# Design review: a nanobody against a Streptomyces thioredoxin family protein

The starting design was a 113-residue nanobody that sat against a helix, a loop and a strand of its target, a thioredoxin family protein from Streptomyces. All structures and binding outcomes described here were computed, and none has been tested by experiment.

Target sequence: MTATADLLAVTDADFEKEVIASPIPVLVEFTASWCSPCRMMLPVLTQLAAERAGALKVLTMDVESNPRTQSDYSVLAMPTLIGFRNGEPITSLVGAVSGLRLREHFAGLL

Starting nanobody sequence: QVQLQESGGGLVQPGGSLRLSCAASGTSSLTYAAGWYRQAPGKERELVASILIDDITAYAESVEGRFTISRDNVKNTLYLQMNSLKPEDTAMYYCRDGLRKSWGQGTQVTVSS

Here is the predicted structure of the unmutated complex.
């Protein structure tokens, strides 16, 4: 089994549609271009998205381009990951983590 | 009807301390992402401290080690403990609850000898 796609990005313009109104849970990674730990998370998040295709949406959000949503969720440190279900944030994590730690922390989205 | 009410600001000497409070009134809850922002004259509003779900905190580098954000879920209140205050901390301070997407009136902090 092979991860097949880069992660999709979400923006201030489509956050409501893609995250809040999503019929399945959403994991959003808030990132920035200067964030090396964020780049380390890319293969981990890509693998998770592939494993849970159809059951979990995994998206990135660049805070440099999307200040409104960054402000709405008080995101200060990068990466910040927030899990959403039914339009509500249910848990969060700050910093890069292993795939095992990620899956354990966000098990409630599954 | 639902309001965020900041308090605890004032005039203080350099090196002093203040504790800011932000009470959410009505049926509101500080249930997920909350934070403290500040705006000095002529500057943009900046996020200085945040507290996320599961009480994970983060701070701007300019205040780390001096400021501590916390919340009391029973009182539905967000706090900012500010220690070792400097003149550059002078600003209007605002709290924000992500669910509201609105701002309180602010509380002025002035650090001056």
């Amino acid at each position: 089994m092979t991860a097949t796609a880069d992660l999709l990005a979400v923006t201030d313009a489509d956050f409501e549609k893609e995250v809040i109104a999503s019929p399945i849970p959403v994991l959003v990674e808030f990132t920035a271009s200067w964030c090396s730990p964020c780049r380390m998370m890319l293969p981990v998040l890509t693998q998770l998205a592939a494993e849970r295709a159809g059951a979990l949406k995994v998206l990135t959000m660049d805070v440099e381009s999307n200040p409104r949503t960054q402000s709405d969720y008080s995101v200060l440190a990068m990466p910040t990951l927030i899990g959403f279900r039914n339009g509500e944030p249910i848990t969060s994590l700050v910093g890069a983590v292993s795939g095992l730690r990620l899956r354990e922390h966000f098990a409630g989205l599954l | 009807q639902v309001q965020l009410q900041e308090s605890g600001g004032g005039l203080v000497q350099p090196g002093g301390s203040l504790r800011l409070s932000c009470a959410a009134s009505g049926t509101s809850s500080l249930t997920y992402a909350a934070g403290w922002y500040r705006q000095a004259p002529g500057k943009e509003r900046e996020l200085v401290a945040s507290i996320l779900i599961d009480d994970i905190t983060a701070y701007a580098e300019s205040v780390e080690g001096r400021f501590t954000i916390s919340r009391d879920n029973v009182k539905n209140t967000l706090y900012l403990q500010m220690n070792s205050l400097k003149p550059e901390d002078t600003a209007m301070y605002y709290c924000r609850d992500g669910l509201r997407k609105s701002w309180g009136q602010g509380t002025q902090v002035t650090v001056s000898s």

Residues are numbered sequentially along each chain, so nanobody positions do not follow an antibody numbering scheme.

CDR2 lay along the target's strand. Its Ile53 rested against Pro89, Ile90 and Thr91 and made a backbone hydrogen bond to Ser92, while its Asp54 hydrogen-bonded to Thr91 and its Ile56 touched Val94. The target's loop was met by the nanobody's Leu47, Ser50 and Ala58, which between them covered Ser74 and Leu76.

At the target's helix, framework residue Tyr37 hydrogen-bonded to Ser71. CDR3 reached the target's Asp72 through a salt bridge from Arg96 and a contact from Lys101. In CDR1, Tyr32 lay against the target's Pro89 and Ala33 against its Tyr73.

Every mutation below was made in the nanobody, and each variant was built on the running best and compared with it.

## 1. Ala33 to Asn

When it came to Ala33 to Asn in CDR1, predicted binding got worse. The alanine had touched the target's Tyr73, whereas the variant could not be placed reliably on the target. A plausible reading is that this spot favors nonpolar contact, and that an amide would give up water there without finding good hydrogen-bond partners. The starting design remained the running best.

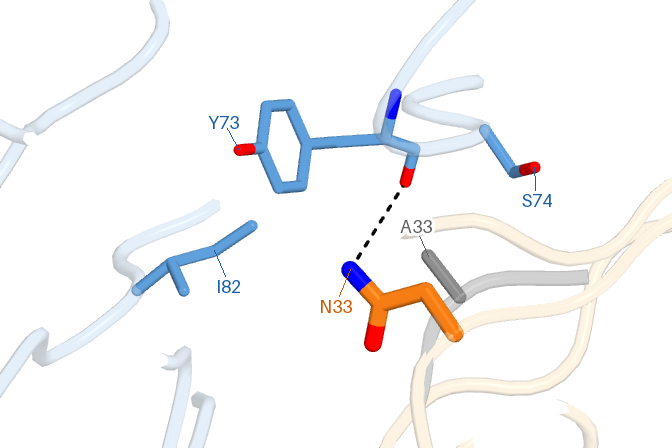
Ala33 to Asn is shown near Tyr73, Ser74 and Ile82, with the old side chain gray, the new one orange and the target's residues blue. These views use one predicted model apiece and draw its polar contacts as dashes; the text counts only contacts that most of the models share.

## 2. Gly35 to Met and Tyr59 to Phe

With Gly35 to Met and Tyr59 to Phe introduced, the modeled affinity fell. Gly35 in CDR1 had only grazed the target's Ser74, and Tyr59 in CDR2 had only grazed its Leu76. No dependable complex emerged for the pair. Methionine may have needed more room than the glycine site offered, but the loss of the tyrosine hydroxyl could not be ruled out as a cause. Neither mutation was kept.

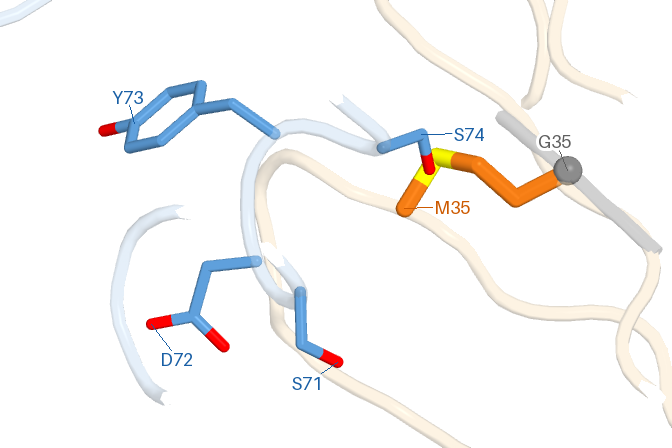
Gly35 to Met is laid onto the earlier design's pose, beside the target's Ser71, Asp72, Tyr73 and Ser74.

## 3. Tyr32 to Asn and Gly35 to Val

Tyr32 to Asn with Gly35 to Val, both in CDR1, was a probable impairment to binding. The variant gave up the aromatic ring that had rested on the target's Pro89 and put a branched side chain near its Ser74, and its position on the target was uncertain. Both replacements of Gly35 had now fared worse, which hinted at tight space, although each had come with a second mutation. The starting design was retained.

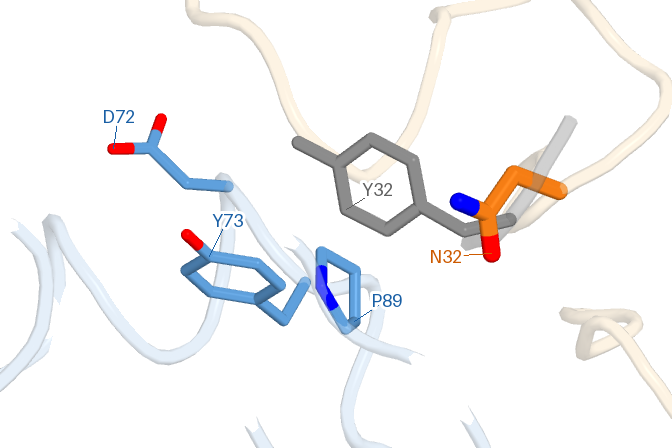
Tyr32 to Asn is laid onto the earlier design's pose, with the target's Asp72, Tyr73 and Pro89.

## 4. Leu52 to Ile

For Leu52 to Ile in CDR2, predicted binding got far better. Leucine had brushed the target's Tyr73, Ser74, Thr80, Ser92 and Val94 without settling against any of them, whereas isoleucine made firm contact with Ser74. Elsewhere, the nanobody's Ile56 gained a contact with the target's Ser92. Leu99 in CDR3 came to rest against the target's Tyr73 and formed a backbone-to-backbone hydrogen bond with its Asp72.

The two side chains are isomers, so the gain probably came from shape. Isoleucine branches closer to the backbone, which may have seated the nanobody more snugly between the target's loop and strand. This variant became the running best.

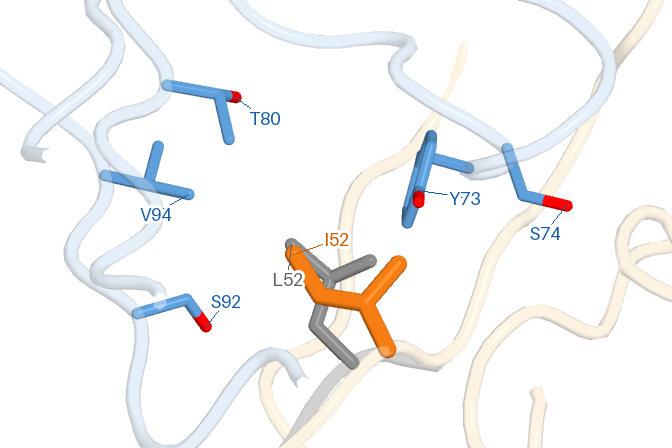
Leu52 to Ile is shown among the target's Tyr73, Ser74, Thr80, Ser92 and Val94.

## 5. Ala58 to Phe

Once Ala58 to Phe was introduced in CDR2, the computed affinity fell sharply. The alanine had fitted against Leu76 and Ala77 of the target's loop, and with phenylalanine no credible binding arrangement was found. Although that patch is nonpolar, a methyl group probably filled the available space already, leaving none for a ring. Ala58 stayed.

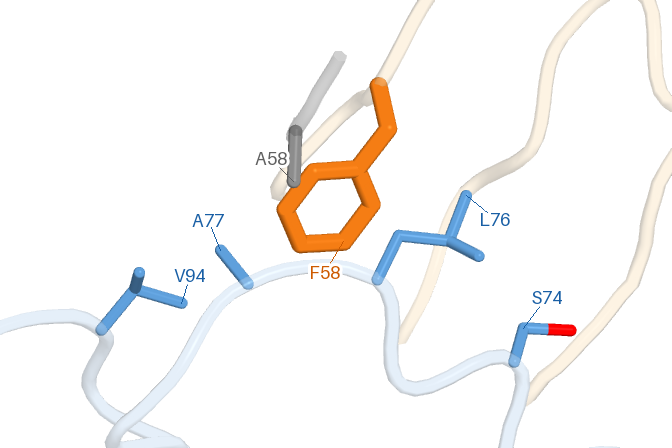
Ala58 to Phe is shown with the target's Ser74, Leu76, Ala77 and Val94.

## 6. Ala33 to Gly and Asp54 to Tyr

Ala33 to Gly with Asp54 to Tyr amounted to a large predicted impairment. In the running best, Ala33 touched the target's Tyr73 and made a backbone hydrogen bond to its Ser74. Asp54 in CDR2 lay against the target's Thr91 and hydrogen-bonded both to that residue and to the backbone of Ser92.

The variant had no well-defined position on the target. Glycine removed a nonpolar contact and tyrosine replaced a compact hydrogen-bond acceptor with a bulky ring, so either could have been responsible. Both were discarded.

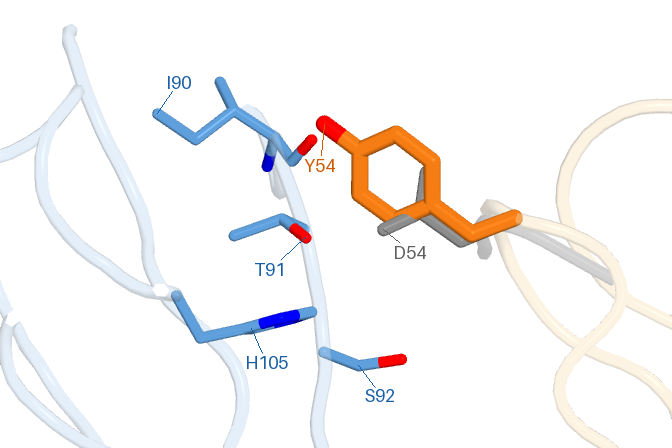
Asp54 to Tyr is laid onto the earlier design's pose, near the target's Ile90, Thr91, Ser92 and His105.

## 7. Tyr32 to His and Lys101 to Tyr

As for Tyr32 to His with Lys101 to Tyr, modeled binding got much worse. Tyr32 had been touching the target's Pro89, and Lys101 in CDR3 had by then formed a salt bridge with its Asp72. The variant yielded no trustworthy complex. Losing the positive charge opposite the aspartate was a reasonable suspect, but its effect could not be separated from that of the histidine. The running best was unchanged.

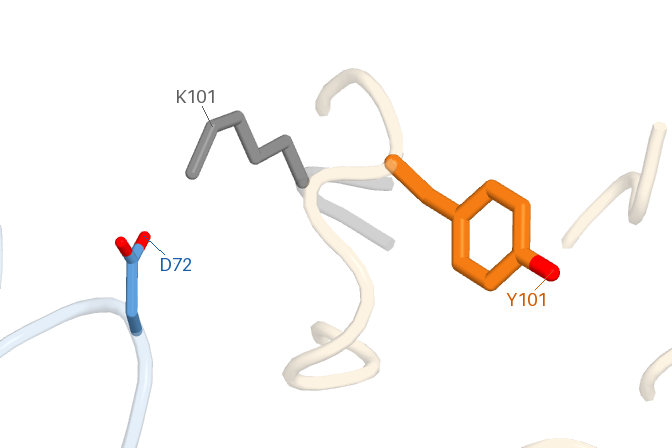
Lys101 to Tyr is laid onto the earlier design's pose, opposite the target's Asp72.

## 8. Ile52 to Thr

With Ile52 to Thr in place, the expected affinity dropped steeply. Isoleucine had pressed against the target's Ser74, and the threonine variant could not be placed with any certainty. Threonine keeps the branch near the backbone but is shorter and carries a hydroxyl. Branching alone therefore seemed insufficient, and the site probably needed nonpolar bulk too. Ile52 was kept.

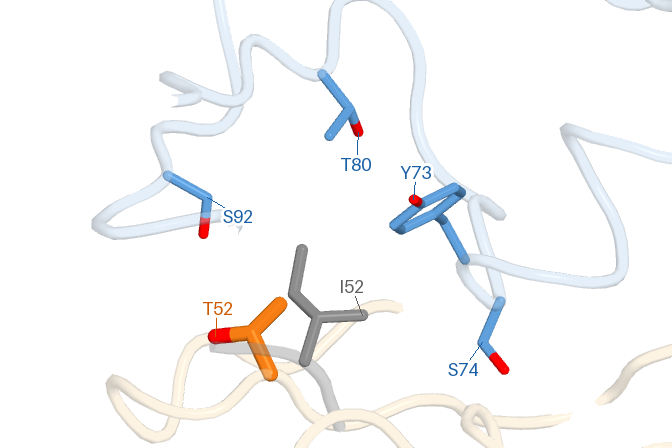
Ile52 to Thr is laid onto the earlier design's pose, among the target's Tyr73, Ser74, Thr80 and Ser92.

## 9. Leu99 to Phe

Leu99 to Phe in CDR3 was a probable impairment to binding, and a large one. Leucine had lain against the target's Tyr73 while its backbone hydrogen-bonded to that of Asp72. The phenylalanine variant did not settle into a reliable complex. A larger, flat side chain may have been unable to fit beside the tyrosine while keeping the two backbones close. Leu99 stayed.

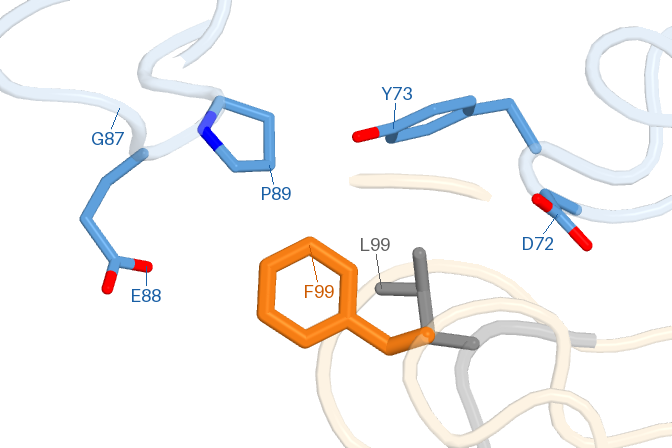
Leu99 to Phe is shown with the target's Asp72, Tyr73, Glu88 and Pro89.

## 10. Ala34 to Pro and Leu99 to Phe

When it came to Ala34 to Pro combined with Leu99 to Phe, predicted binding got far worse. Ala34 in CDR1 had made only a glancing contact with the target's Ser74, while Leu99 had engaged its Asp72 and Tyr73. The binding geometry was again unresolved. Proline restricts the backbone and removes an amide hydrogen, but Phe99 alone had already caused a large loss, so little could be learned about position 34. Neither mutation was carried forward.

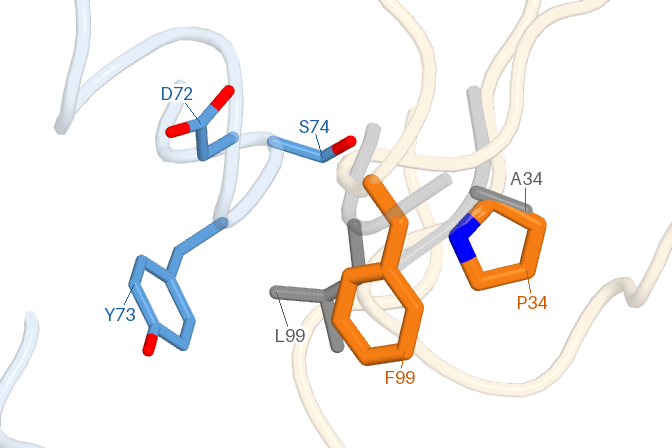
Leu99 to Phe and Ala34 to Pro are laid onto the earlier design's pose, beside the target's Asp72, Tyr73 and Ser74.

## 11. Tyr32 to Met and Gly98 to Asp

With Tyr32 to Met and Gly98 to Asp introduced, the modeled affinity fell heavily. Tyr32 had contacted the target's Pro89, and Gly98 in CDR3 had skimmed its Ser71, Asp72 and Ser74. No convincing placement was found for the variant. The aspartate may have crowded that surface and been repelled by the target's Asp72, though the methionine could also have contributed. The pair was dropped.

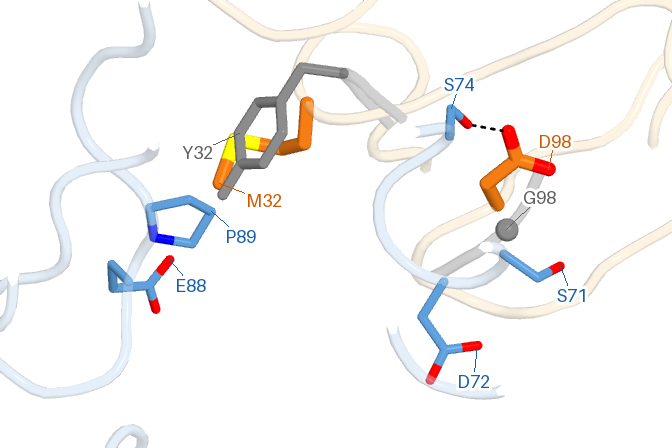
Gly98 to Asp and Tyr32 to Met are shown with the target's Ser71, Asp72, Ser74, Glu88 and Pro89.

## 12. Ala34 to Asn

Ala34 to Asn was a probable wash for binding. Like the alanine before it, the asparagine made only marginal contact with the target's Ser74. This suggested that the side chain at position 34 had little part in the interface and could accept a modest polar group. The running best kept its alanine.

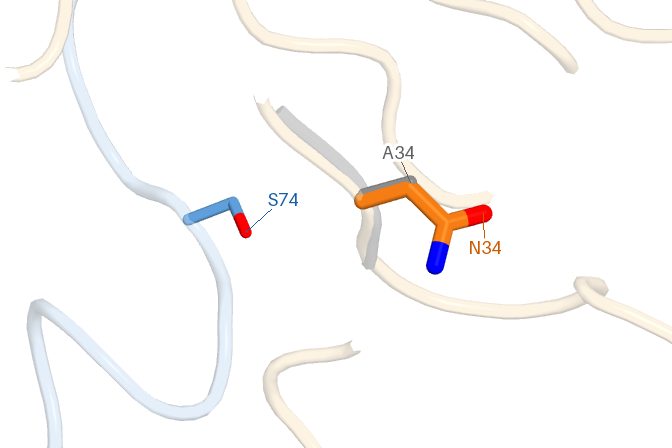
Ala34 to Asn is shown next to the target's Ser74.

## 13. Tyr32 to Arg and Ile56 to Gln

For Tyr32 to Arg together with Ile56 to Gln, computed binding got far better. Arg32 traded the tyrosine's contact with the target's Pro89 for a salt bridge with its Glu88. In CDR2, Ile56 had touched the target's Ser92 and Val94, whereas Gln56 lay along Leu93 and Val94 and hydrogen-bonded to the backbone of Val94. The nanobody's Ile52 also picked up a contact with the target's Ser92, while its Ile53 lost one.

Both new residues suited their surroundings. Arginine supplied a charge complementary to the glutamate, which the Asn, His and Met tried there could not offer in the same way. Glutamine combined a short nonpolar stem with an amide able to bond to the strand's backbone. Neither was tested alone, so the gain belonged to the pair, and this variant became the running best.

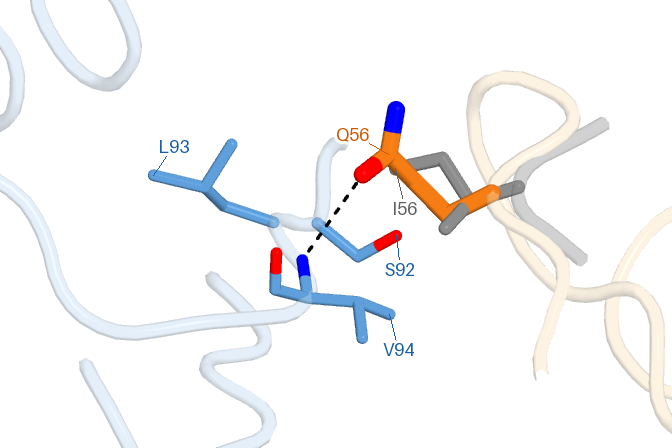
Ile56 to Gln is shown along the target's Ser92, Leu93 and Val94.

## 14. Gly98 to Ser

After Gly98 to Ser was introduced, the predicted affinity fell sharply. Glycine had lightly touched the target's Ser71 and Asp72, and serine added a hydrogen bond to its Ser74. However, the neighboring Leu99 lost its backbone bond to the target's Asp72, and Ile53 lost contact with the target's Pro89 while regaining Ser92.

Even a small side chain here may have shifted CDR3, at a cost that the new hydrogen bond did not repay. Gly98 was retained.

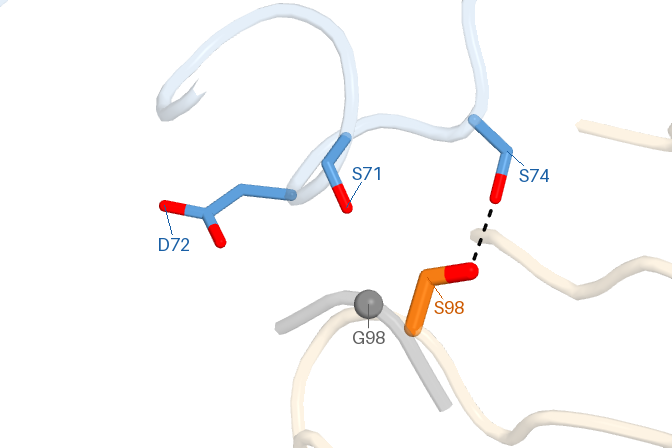
Gly98 to Ser is shown with the target's Ser71, Asp72 and Ser74.

## 15. Ile52 to Leu and Gly98 to Ser

Ile52 to Leu with Gly98 to Ser was a severe impairment in the prediction. Leu52 kept the contact with the target's Ser74 but not the one with Ser92, and Ser98 again bonded to Ser74. In CDR3, Arg96 gained a hydrogen bond to the backbone of the target's Ser71, and Lys101 gained a contact with its Asp72.

Against that, the nanobody lost the contact from Ala33 to Tyr73, the backbone bond from Ala34 to Ser74, and the bond from Asp54 to the backbone of Ser92. Ser98 alone had already been very costly, so the leucine's share was unclear. Neither was kept.

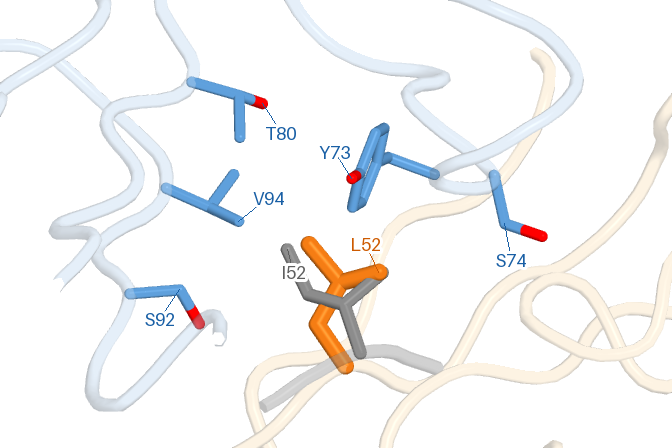
Ile52 to Leu is shown among the target's Tyr73, Ser74, Thr80, Ser92 and Val94.

## 16. Ile52 to Asn

With regard to Ile52 to Asn, modeled binding got much worse. Isoleucine had spanned the target's Ser74 and Ser92, while the asparagine variant had no dependable position on the target. Together with the threonine and leucine results, this suggested that the site wanted a nonpolar side chain of a particular shape, despite the two serines lining it. Ile52 stayed.

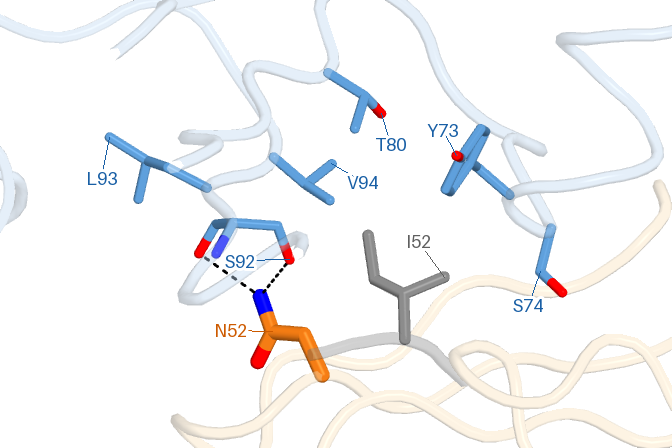
Ile52 to Asn is shown with the target's Tyr73, Ser74, Thr80, Ser92, Leu93 and Val94.

## 17. Asp54 to Gly and Gly98 to His

With Asp54 to Gly and Gly98 to His introduced, the computed affinity dropped a long way. Glycine removed the side chain that had bonded to the target's Thr91 and Ser92 backbone, while histidine added a ring where Gly98 had skimmed Ser71 and Asp72. The complex could not be modeled reliably. Either mutation might account for that, and both were discarded.

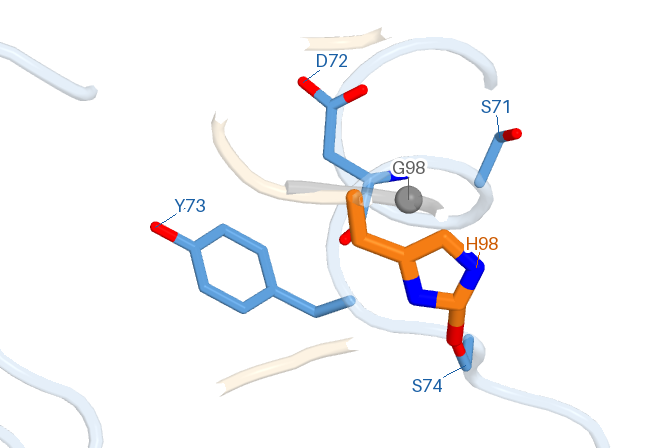
Gly98 to His is shown beside the target's Ser71, Asp72, Tyr73 and Ser74.

## 18. Ala33 to Phe and Ala34 to Asn

Ala33 to Phe with Ala34 to Asn was a probable improvement in binding. Where alanine had touched the target's Tyr73, Phe33 reached Tyr73, Ile82 and Pro89 and also made a backbone hydrogen bond to Ser74. Asn34 preserved the backbone bond that Ala34 had made to Ser74, and the nanobody's Ile53 regained its contact with the target's Ser92.

Asn34 alone had been neutral in an earlier background, so the phenylalanine was the likelier source of the gain. Its ring appeared to fill a nonpolar patch, consistent with the poorer results for variants carrying Asn or Gly there. Both mutations were carried forward.

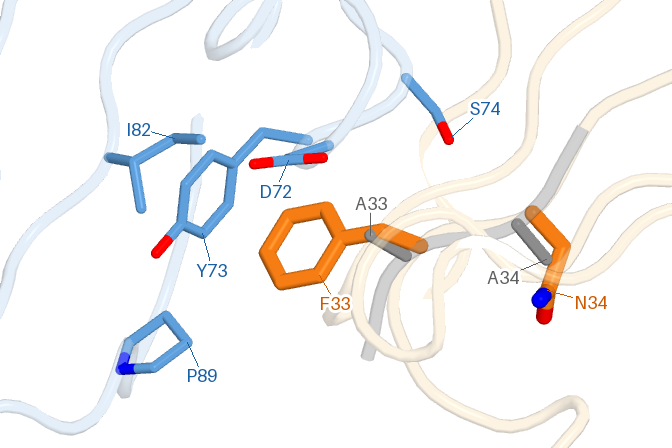
Ala33 to Phe and Ala34 to Asn are shown with the target's Asp72, Tyr73, Ser74, Ile82 and Pro89.

## The final design

The best design overall carried Tyr32 to Arg, Ala33 to Phe, Ala34 to Asn, Leu52 to Ile and Ile56 to Gln. It was predicted to bind far better than the starting design, and its interface was modeled with confidence.

Final nanobody sequence: QVQLQESGGGLVQPGGSLRLSCAASGTSSLTRFNGWYRQAPGKERELVASIIIDDQTAYAESVEGRFTISRDNVKNTLYLQMNSLKPEDTAMYYCRDGLRKSWGQGTQVTVSS

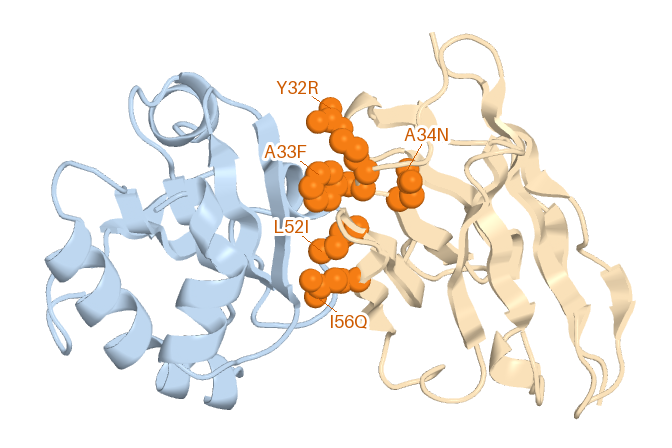
The whole final complex is shown with the target pale blue, the nanobody pale orange and the side chains that differ from the start as orange spheres.

## What the target wants from a binder

The predictions favored shape-matched nonpolar side chains at the center of the interface. Isoleucine at nanobody position 52 fitted among the target's Ser74, Ser92 and Val94, and phenylalanine at 33 covered its Tyr73, Ile82 and Pro89. Leucine suited position 99 beside the target's Tyr73, and a small alanine suited position 58 against its Leu76 and Ala77.

Around that center, the favored designs offered positive charge and hydrogen bonds. Arg32 paired with the target's Glu88 and Lys101 with its Asp72, while Ile53, Asp54 and Gln56 bonded along its strand from Thr91 to Val94. The support for positions 32, 54, 56 and 101 came only from paired mutations, so their individual worth remained uncertain.

The predictions argued against polar residues at nanobody position 52, a small polar residue at 33, and aromatic bulk at 58 or 99. They favored keeping glycine at 98 and, more tentatively, at 35. An added hydrogen bond was not favored when it came at the expense of the backbone bond between the nanobody's Leu99 and the target's Asp72.